# Side-chain swaps in a minibinder against a Bacillota ferritin-like domain-containing protein

Target sequence: MEQNNSNYQMHNNQQLQMEFEGLKQAVQGEMNDGLFYNYLISKAPTDEEKVILSAIKEEELRHSKQFEGIYRDFTGMGIKTDGYEKFEIPTSYFSGIKNALFNELRDVVKYRAIRRRLPEGVYKDLVFDIITDELMHASMLNYLLTLDNKKK

Starting minibinder: MDAFEKLFDNFYDLLKIEYEDEDDEEDIKELEKAMLKAFVRFAKFLAKNGMPKLLKELYKAFEKMKEEFDFDEDDVKEFIKIIDEAEKQ

Backbone model:
Amino acid sequence: MEQNNSNYQMHNNQQLQMEFEGLKQAVQGEMNDGLFYNYLISKAPTDEEKVILSAIKEEELRHSKQFEGIYRDFTGMGIKTDGYEKFEIPTSYFSGIKNALFNELRDVVKYRAIRRRLPEGVYKDLVFDIITDELMHASMLNYLLTLDNKKK
Amino acid sequence: MDAFEKLFDNFYDLLKIEYEDEDDEEDIKELEKAMLKAFVRFAKFLAKNGMPKLLKELYKAFEKMKEEFDFDEDDVKEFIKIIDEAEKQ
Repeated sequence: MEQNNSNYQMHNNQQLQMEFEGLKQAVQGEMNDGLFYNYLISKAPTDEEKVILSAIKEEELRHSKQFEGIYRDFTGMGIKTDGYEKFEIPTSYFSGIKNALFNELRDVVKYRAIRRRLPEGVYKDLVFDIITDELMHASMLNYLLTLDNKKK
Repeated sequence: MDAFEKLFDNFYDLLKIEYEDEDDEEDIKELEKAMLKAFVRFAKFLAKNGMPKLLKELYKAFEKMKEEFDFDEDDVKEFIKIIDEAEKQ
């Protein structure tokens, strides 16, 4: 009985990782986004923009932990990242905000795909809550984008 | 251009990308629900941080979205309540 248990667990573990590759990518992506927001905060020209960007950063870090929590609940494993993606330094604060805006919208698309694969209940609700935050972040970044454009 | 006009266009384009001829109607309604809740959260954030000028701009964007989407009436009431409370300050 126990002989096949280790082989069965290894096979199931590999299949679970393949099914939840999106969760692993979300954890890494949210962590990388946090680093990019640190850069934007350092370049923000007003306290108002720093407040908005800092709120986004804190929520990105929370989302990373929440996605890792889902992954761990299903797999029994932590997520190991081989390192953080280097972000490309944008040519300006304005272009950085624009890049962040499009990344938030792309995340909405990706997280809706993750959500569709989750069972009804607490995990689907948690990812819905994360999607809601991403849309709020897009709204915030759009405001910053229009504000910076007027200064030029 | 209003601060949120481009955002509304981007959200609408995002919905079109997710909307295929055979798209699940429930998935689209869930995205619309998330969009309204995002605006409610943003309104609460703006009120808490004393940003009433931006809150008025958010309200303008909300009115445009209300014309396009079938929002939950309870969420609409909550958003309007936040705006009204912020304007009294």

The site lay on the target's helices. Helix 1 of the 89-residue binder ran past target Leu105, Val109, Ala138 and Asn142. Helix 2 stretched from target Arg112, across Phe128, Leu135 and Met136, to Val51 and Ile52, while helix 3 touched target Tyr143.

All structures, and every verdict on whether a swap strengthened, weakened or maintained binding, came from computation rather than measurement. Each variant was compared with the parent sequence, meaning the best design up to that point.

## Helix 2 and the end of helix 1

The first variant was Leu31Tyr + Phe42Ile. Binder Leu31 had rested against target Arg112, and Phe42 against target Met136, Ser139 and Met140. Predicted affinity was far lower. The binder could no longer be placed reliably, so no contacts could show which swap was responsible.

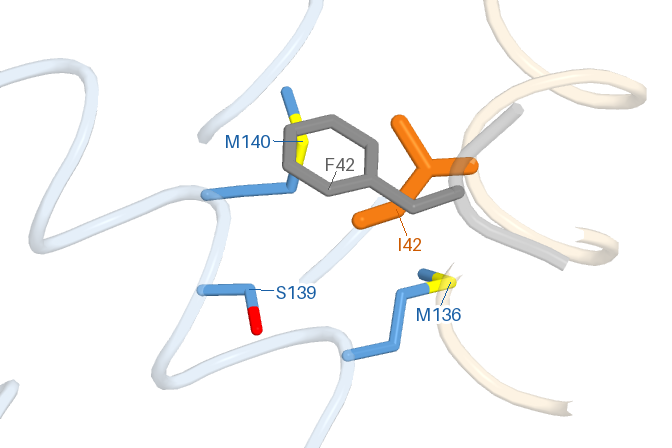
Phe42Ile is shown with the old side chain in gray, the new one in orange, and target Met136, Ser139 and Met140 in blue. The close-ups each come from a single predicted structure, whose polar contacts are dashed; only those that persist from model to model count as bonds in the text.

Glu18Gln + Leu31Gly changed the same leucine along with a glutamate that lay against target Val109. The pair was computed to be unfavorable. Binder Gln18 and Tyr19 picked up contacts with target Arg112, but Gly31 had no lasting partner, and binder Asp27 and Met35 lost contacts too. Glycine removes packing surface and tends to loosen helices, either of which may have mattered.

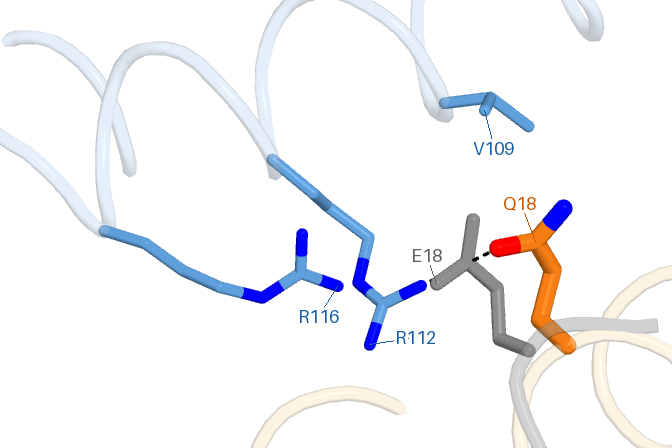
Glu18Gln is shown near target Val109, Arg112 and Arg116.

Ala38Asn replaced a small residue nestled among target Thr132, Leu135 and Met136. It was computed to be strongly unfavorable. No dependable pose emerged, probably because a larger, polar amide was hard to accommodate in this close, largely nonpolar spot.

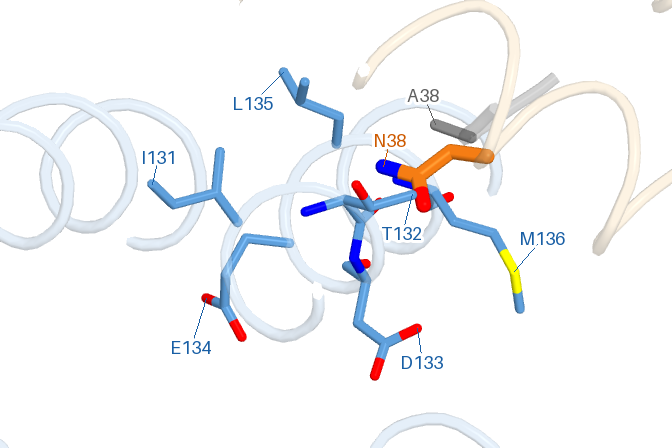
Ala38Asn is laid onto the earlier design's pose, beside target Thr132, Leu135 and Met136.

Glu18Gln was then tried alone, removing the charge beside target Val109. Predicted affinity was essentially unchanged, and the starting design remained the parent sequence. The glutamine only grazed target Leu105 and Val109. This pointed to Leu31Gly as the likely liability in the earlier pair.

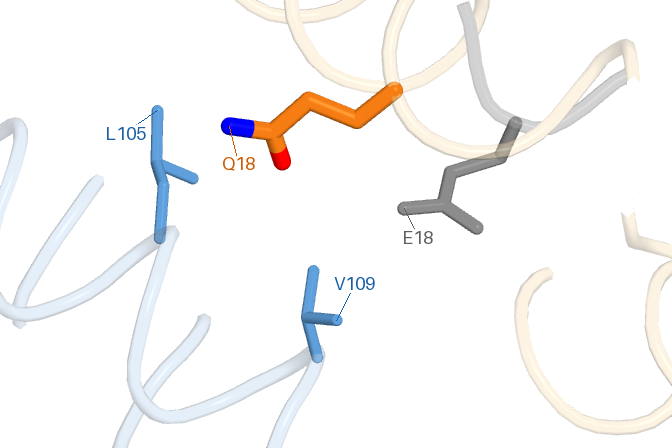
Glu18Gln is shown near target Leu105 and Val109, with the old binder laid onto the new pose.

## The aromatic residues of helix 1

Phe4Met + Phe11Leu exchanged two rings, the first lying on target Tyr143 and the second on target Leu105, Leu135 and Ala138. Predicted affinity was higher, and both swaps were carried forward. Met4 only brushed target Tyr143, while Leu11 kept the contact with target Ala138. Those lighter contacts did not explain the gain, although slimmer side chains may have let the helix settle more comfortably.

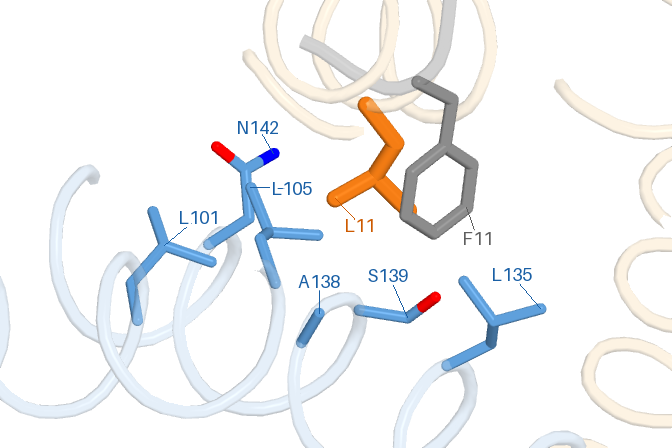
Phe11Leu is shown among target Leu105, Leu135, Ala138 and their neighbors.

## The basic residues of helix 2

Lys33Ser shortened a side chain that, in the new parent sequence, made only glancing contact with target Phe128. The swap was computed to be neutral and was not kept. Serine touched the ring just as lightly, suggesting that the lysine contributed little.

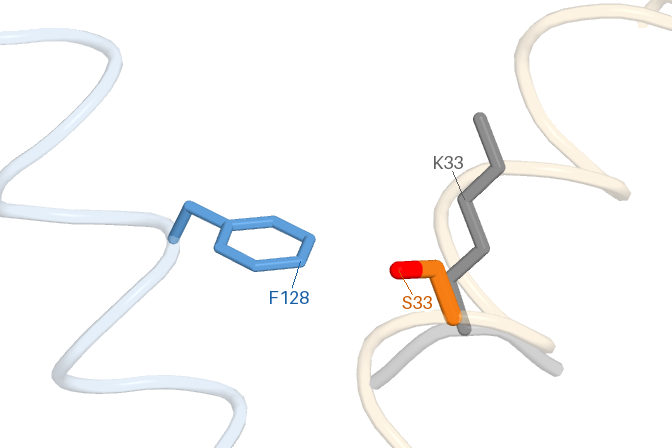
Lys33Ser is shown beside target Phe128.

Arg41Lys altered a much more connected residue. The arginine had formed salt bridges with target Asp129 and Asp133, hydrogen-bonded to the Asp129 backbone, and leaned on target Thr132 and Met136. This swap was computed to be favorable and joined the parent sequence. Lysine preserved the salt bridges and backbone bond and added a hydrogen bond to target Thr132. Binder Lys37 replaced Ala38 against that threonine, while binder Glu22 lost a salt bridge to target Arg116. The compact ammonium group probably fitted this acidic patch better than arginine's broad guanidinium.

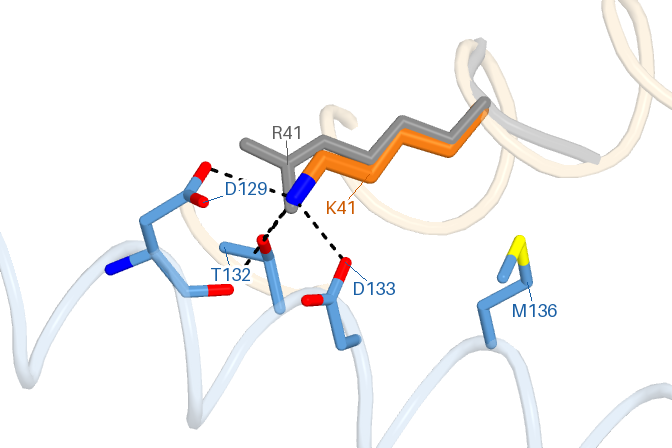
Arg41Lys is shown with target Asp129, Thr132, Asp133 and Met136.

## The nonpolar faces of helices 1 and 2

In Met1Ser + Leu7Tyr, the old methionine had no regular target partner, and the leucine sat against target Asn142. Predicted affinity came out lower. Ser1 remained unengaged, whereas Tyr7 met target Ala138, Ser139 and Asn142 and hydrogen-bonded to that serine. The added contacts left the decline unexplained.

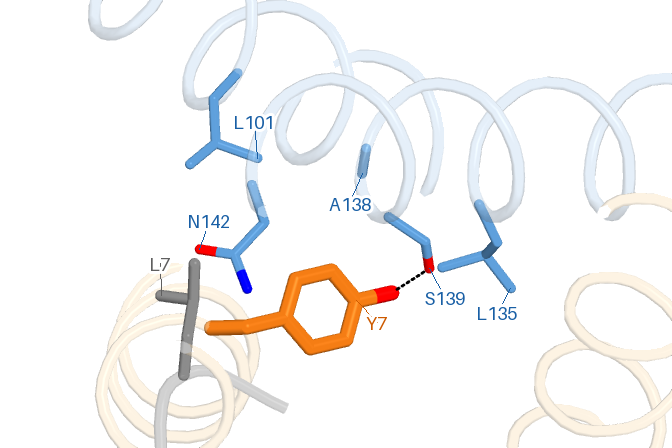
Leu7Tyr is shown near target Ala138, Ser139 and Asn142.

Ala34Ile + Met51Leu involved an alanine on target Phe128 and a loop methionine on target Glu48 and Val51. The combination was computed to be unfavorable. Ile34 reached target Arg112, Ile131 and Thr132 as well as Phe128, but binder Leu51 and Phe45 both lacked the earlier contact with target Val51. Extra bulk at position 34 may have shifted helix 2, though neither swap was tested alone.

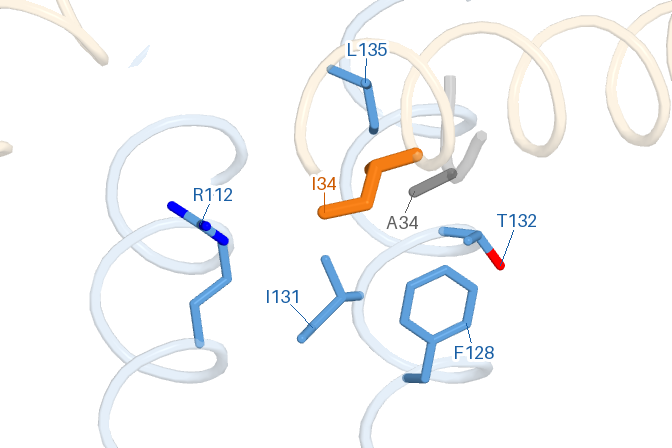
Ala34Ile is shown among target Arg112, Phe128, Ile131 and Thr132.

Leu7Tyr by itself revisited the contact with target Asn142. Predicted affinity was lower than for the parent sequence. The ring now lay on target Leu101 and Asn142, while binder Phe45 and Met51 came away from target Val51. Tyrosine alone was thus enough to cause a loss, perhaps because its bulk disturbed how the binder sat.

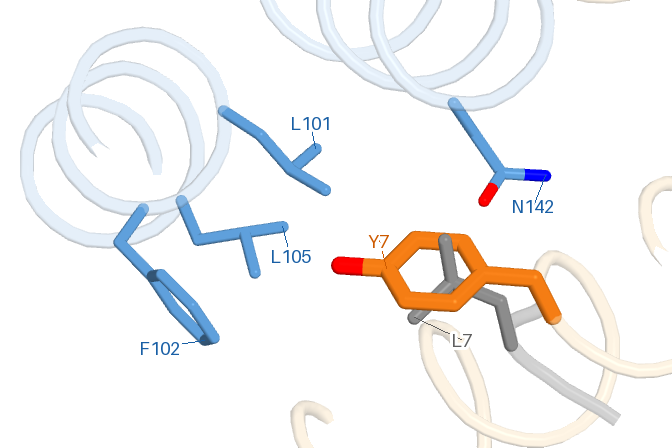
Leu7Tyr is shown with target Leu101, Phe102, Leu105 and Asn142.

## Around target Arg112

Leu31Trp put an indole where leucine had met target Arg112. The result was computed to be unfavorable. Trp31 contacted target Leu135 instead of the arginine. Together with the tyrosine and glycine variants, this suggested that a medium-sized aliphatic side chain suited the position.

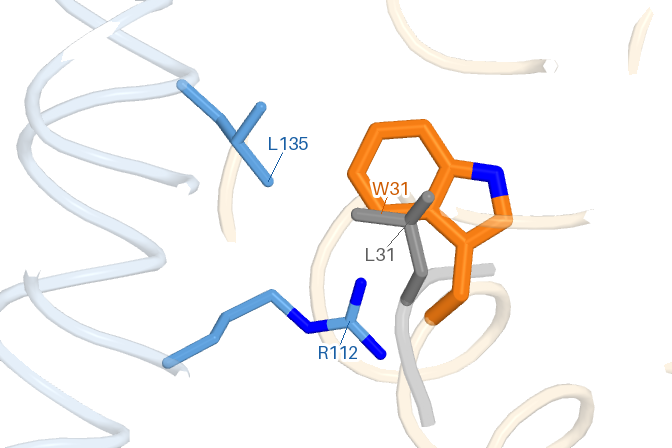
Leu31Trp is shown with target Arg112 and Leu135.

Asp27Ile + Glu30Phe replaced two acids. Asp27 had made a backbone hydrogen bond to target Arg112, and Glu30 a salt bridge with target Arg115. Predicted affinity was higher, and this variant became the parent sequence. Ile27 found no steady partner, but Phe30 settled against target Val108, Arg112 and Ile131. Binder Glu22 gained salt bridges to target Arg112 and Arg116, and binder Leu7 reached target Leu101. Covering nonpolar surface beside the arginines plausibly outweighed the lost salt bridge, although the gain belonged to the two swaps together.

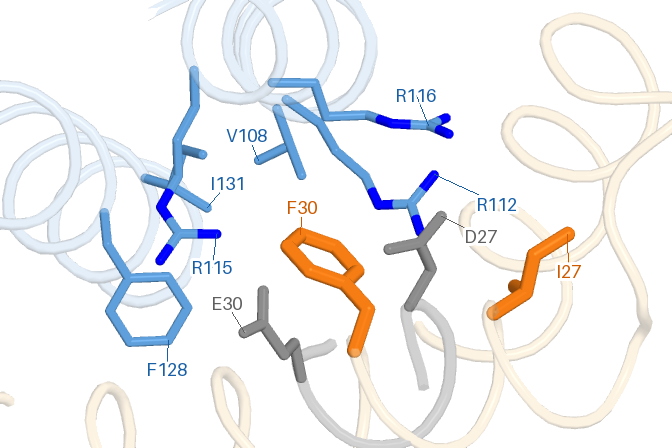
Asp27Ile + Glu30Phe is shown near target Val108, Arg112, Arg115 and Ile131.

## Helix 3 and the preceding loop

Met51Leu + Leu54Val changed a methionine touching target Glu48, Val51 and Ile52, and a leucine touching target Tyr143. Predicted affinity stayed about level, so the parent sequence was retained. Leu51 held only target Glu48, and Val54 still reached target Tyr143. This edge seemed tolerant of conservative swaps, which hinted that Ala34Ile had been the costlier half of its pair.

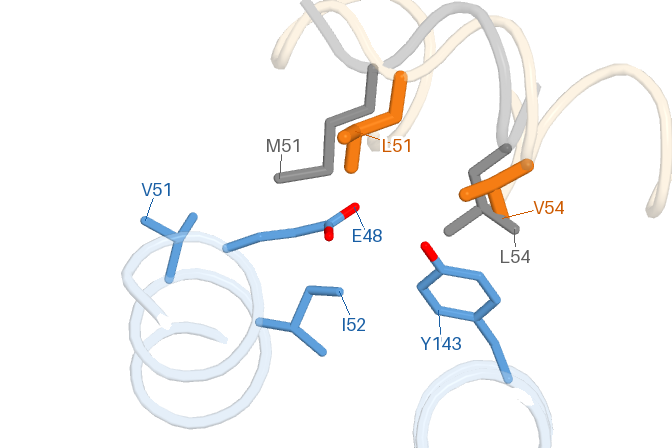
Met51Leu + Leu54Val is shown with target Glu48, Val51, Ile52 and Tyr143.

Lys53His + Glu57Tyr altered two residues with no persistent target contact. The pair was computed to be roughly neutral and was not adopted. His53 hydrogen-bonded to target Glu48, and Tyr57 lay against target Tyr143. Meanwhile, binder Asn10 gained target Phe102 and binder Leu7 lost target Leu101. New contacts at the rim may only have repaid the cost of displacing water.

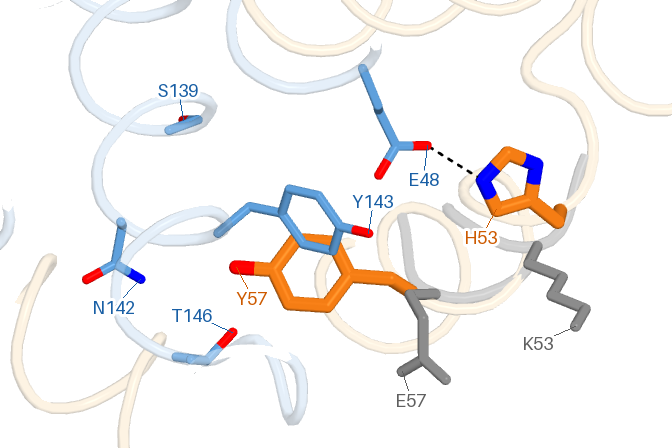
Lys53His + Glu57Tyr is shown near target Glu48, Tyr143 and Thr146.

## Around target Leu105 and Val108

Next came Leu7Tyr + Phe30Glu. Leu7 had been touching target Leu101, Leu105, Ala138 and Asn142, while Phe30 covered target Val108, Arg112 and Ile131. Predicted affinity was much lower. Tyr7 hydrogen-bonded to target Ser139 and the Leu135 backbone, and Glu30 formed a salt bridge with target Arg112, but the phenylalanine's packing was gone. The drop exceeded those of the earlier Leu7Tyr variants, supporting a role for Phe30 without isolating it.

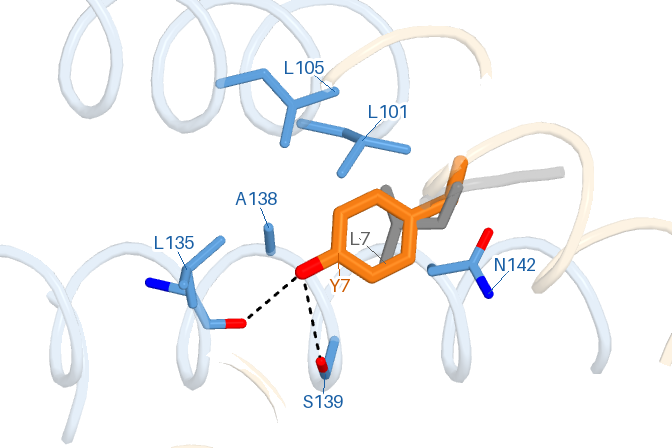
Leu7Tyr is shown among target Leu105, Leu135, Ala138, Ser139 and Asn142.

Leu11Trp + Glu26Tyr replaced a leucine resting on target Leu105 and Val108 and a glutamate that skimmed target Arg112. The variant was computed to be unfavorable. Trp11 added target Leu135 and Ala138 and a hydrogen bond to the Leu105 backbone, while Tyr26 stayed marginal. Binder Leu7 lost its contact with target Ala138, so the indole may have crowded its neighbor.

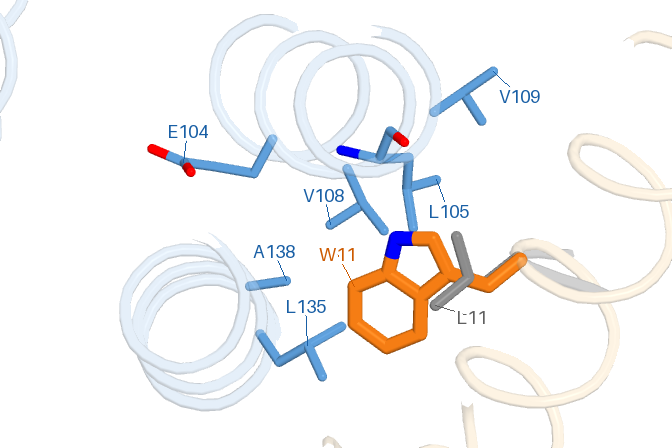
Leu11Trp is shown with target Leu105, Val108, Leu135 and Ala138.

## The interface as a whole

The best design carried Phe4Met + Phe11Leu + Asp27Ile + Glu30Phe + Arg41Lys. Its interface was modelled with confidence, and its predicted affinity was far higher than that of the starting design.

Final sequence: MDAMEKLFDNLYDLLKIEYEDEDDEEIIKFLEKAMLKAFVKFAKFLAKNGMPKLLKELYKAFEKMKEEFDFDEDDVKEFIKIIDEAEKQ

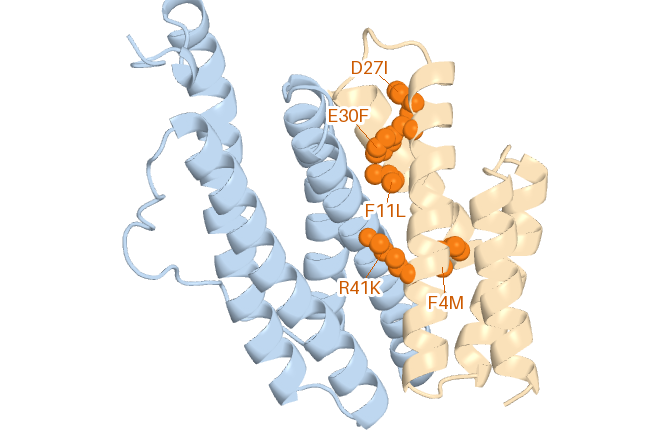
The final complex is shown with the target in pale blue, the binder in pale orange, and side chains that differ from the start as orange spheres.

On binder helix 1, the predictions favored leucines at positions 7 and 11, facing the patch around target Leu105. On helix 2, they favored leucine at 31, alanines at 34 and 38, and lysine at 41 to pair with target Asp129 and Asp133. Phenylalanine at 30, introduced with isoleucine at 27, suited the surface around target Val108 and Ile131. Binder Phe42 and Phe45 covered the nonpolar stretch around target Met140 and Val51, though neither was tested alone.

The clearest things to avoid were tyrosine at 7, tryptophan at 31 and asparagine at 38. Paired swaps also argued against glycine or tyrosine at 31 and extra bulk at 11 or 34, whereas positions 18 and 33 and the helix 3 edge tolerated the swaps tried. Overall, the predictions favored nonpolar side chains sized to their spaces, plus a well-placed positive charge, over larger residues that merely added contacts.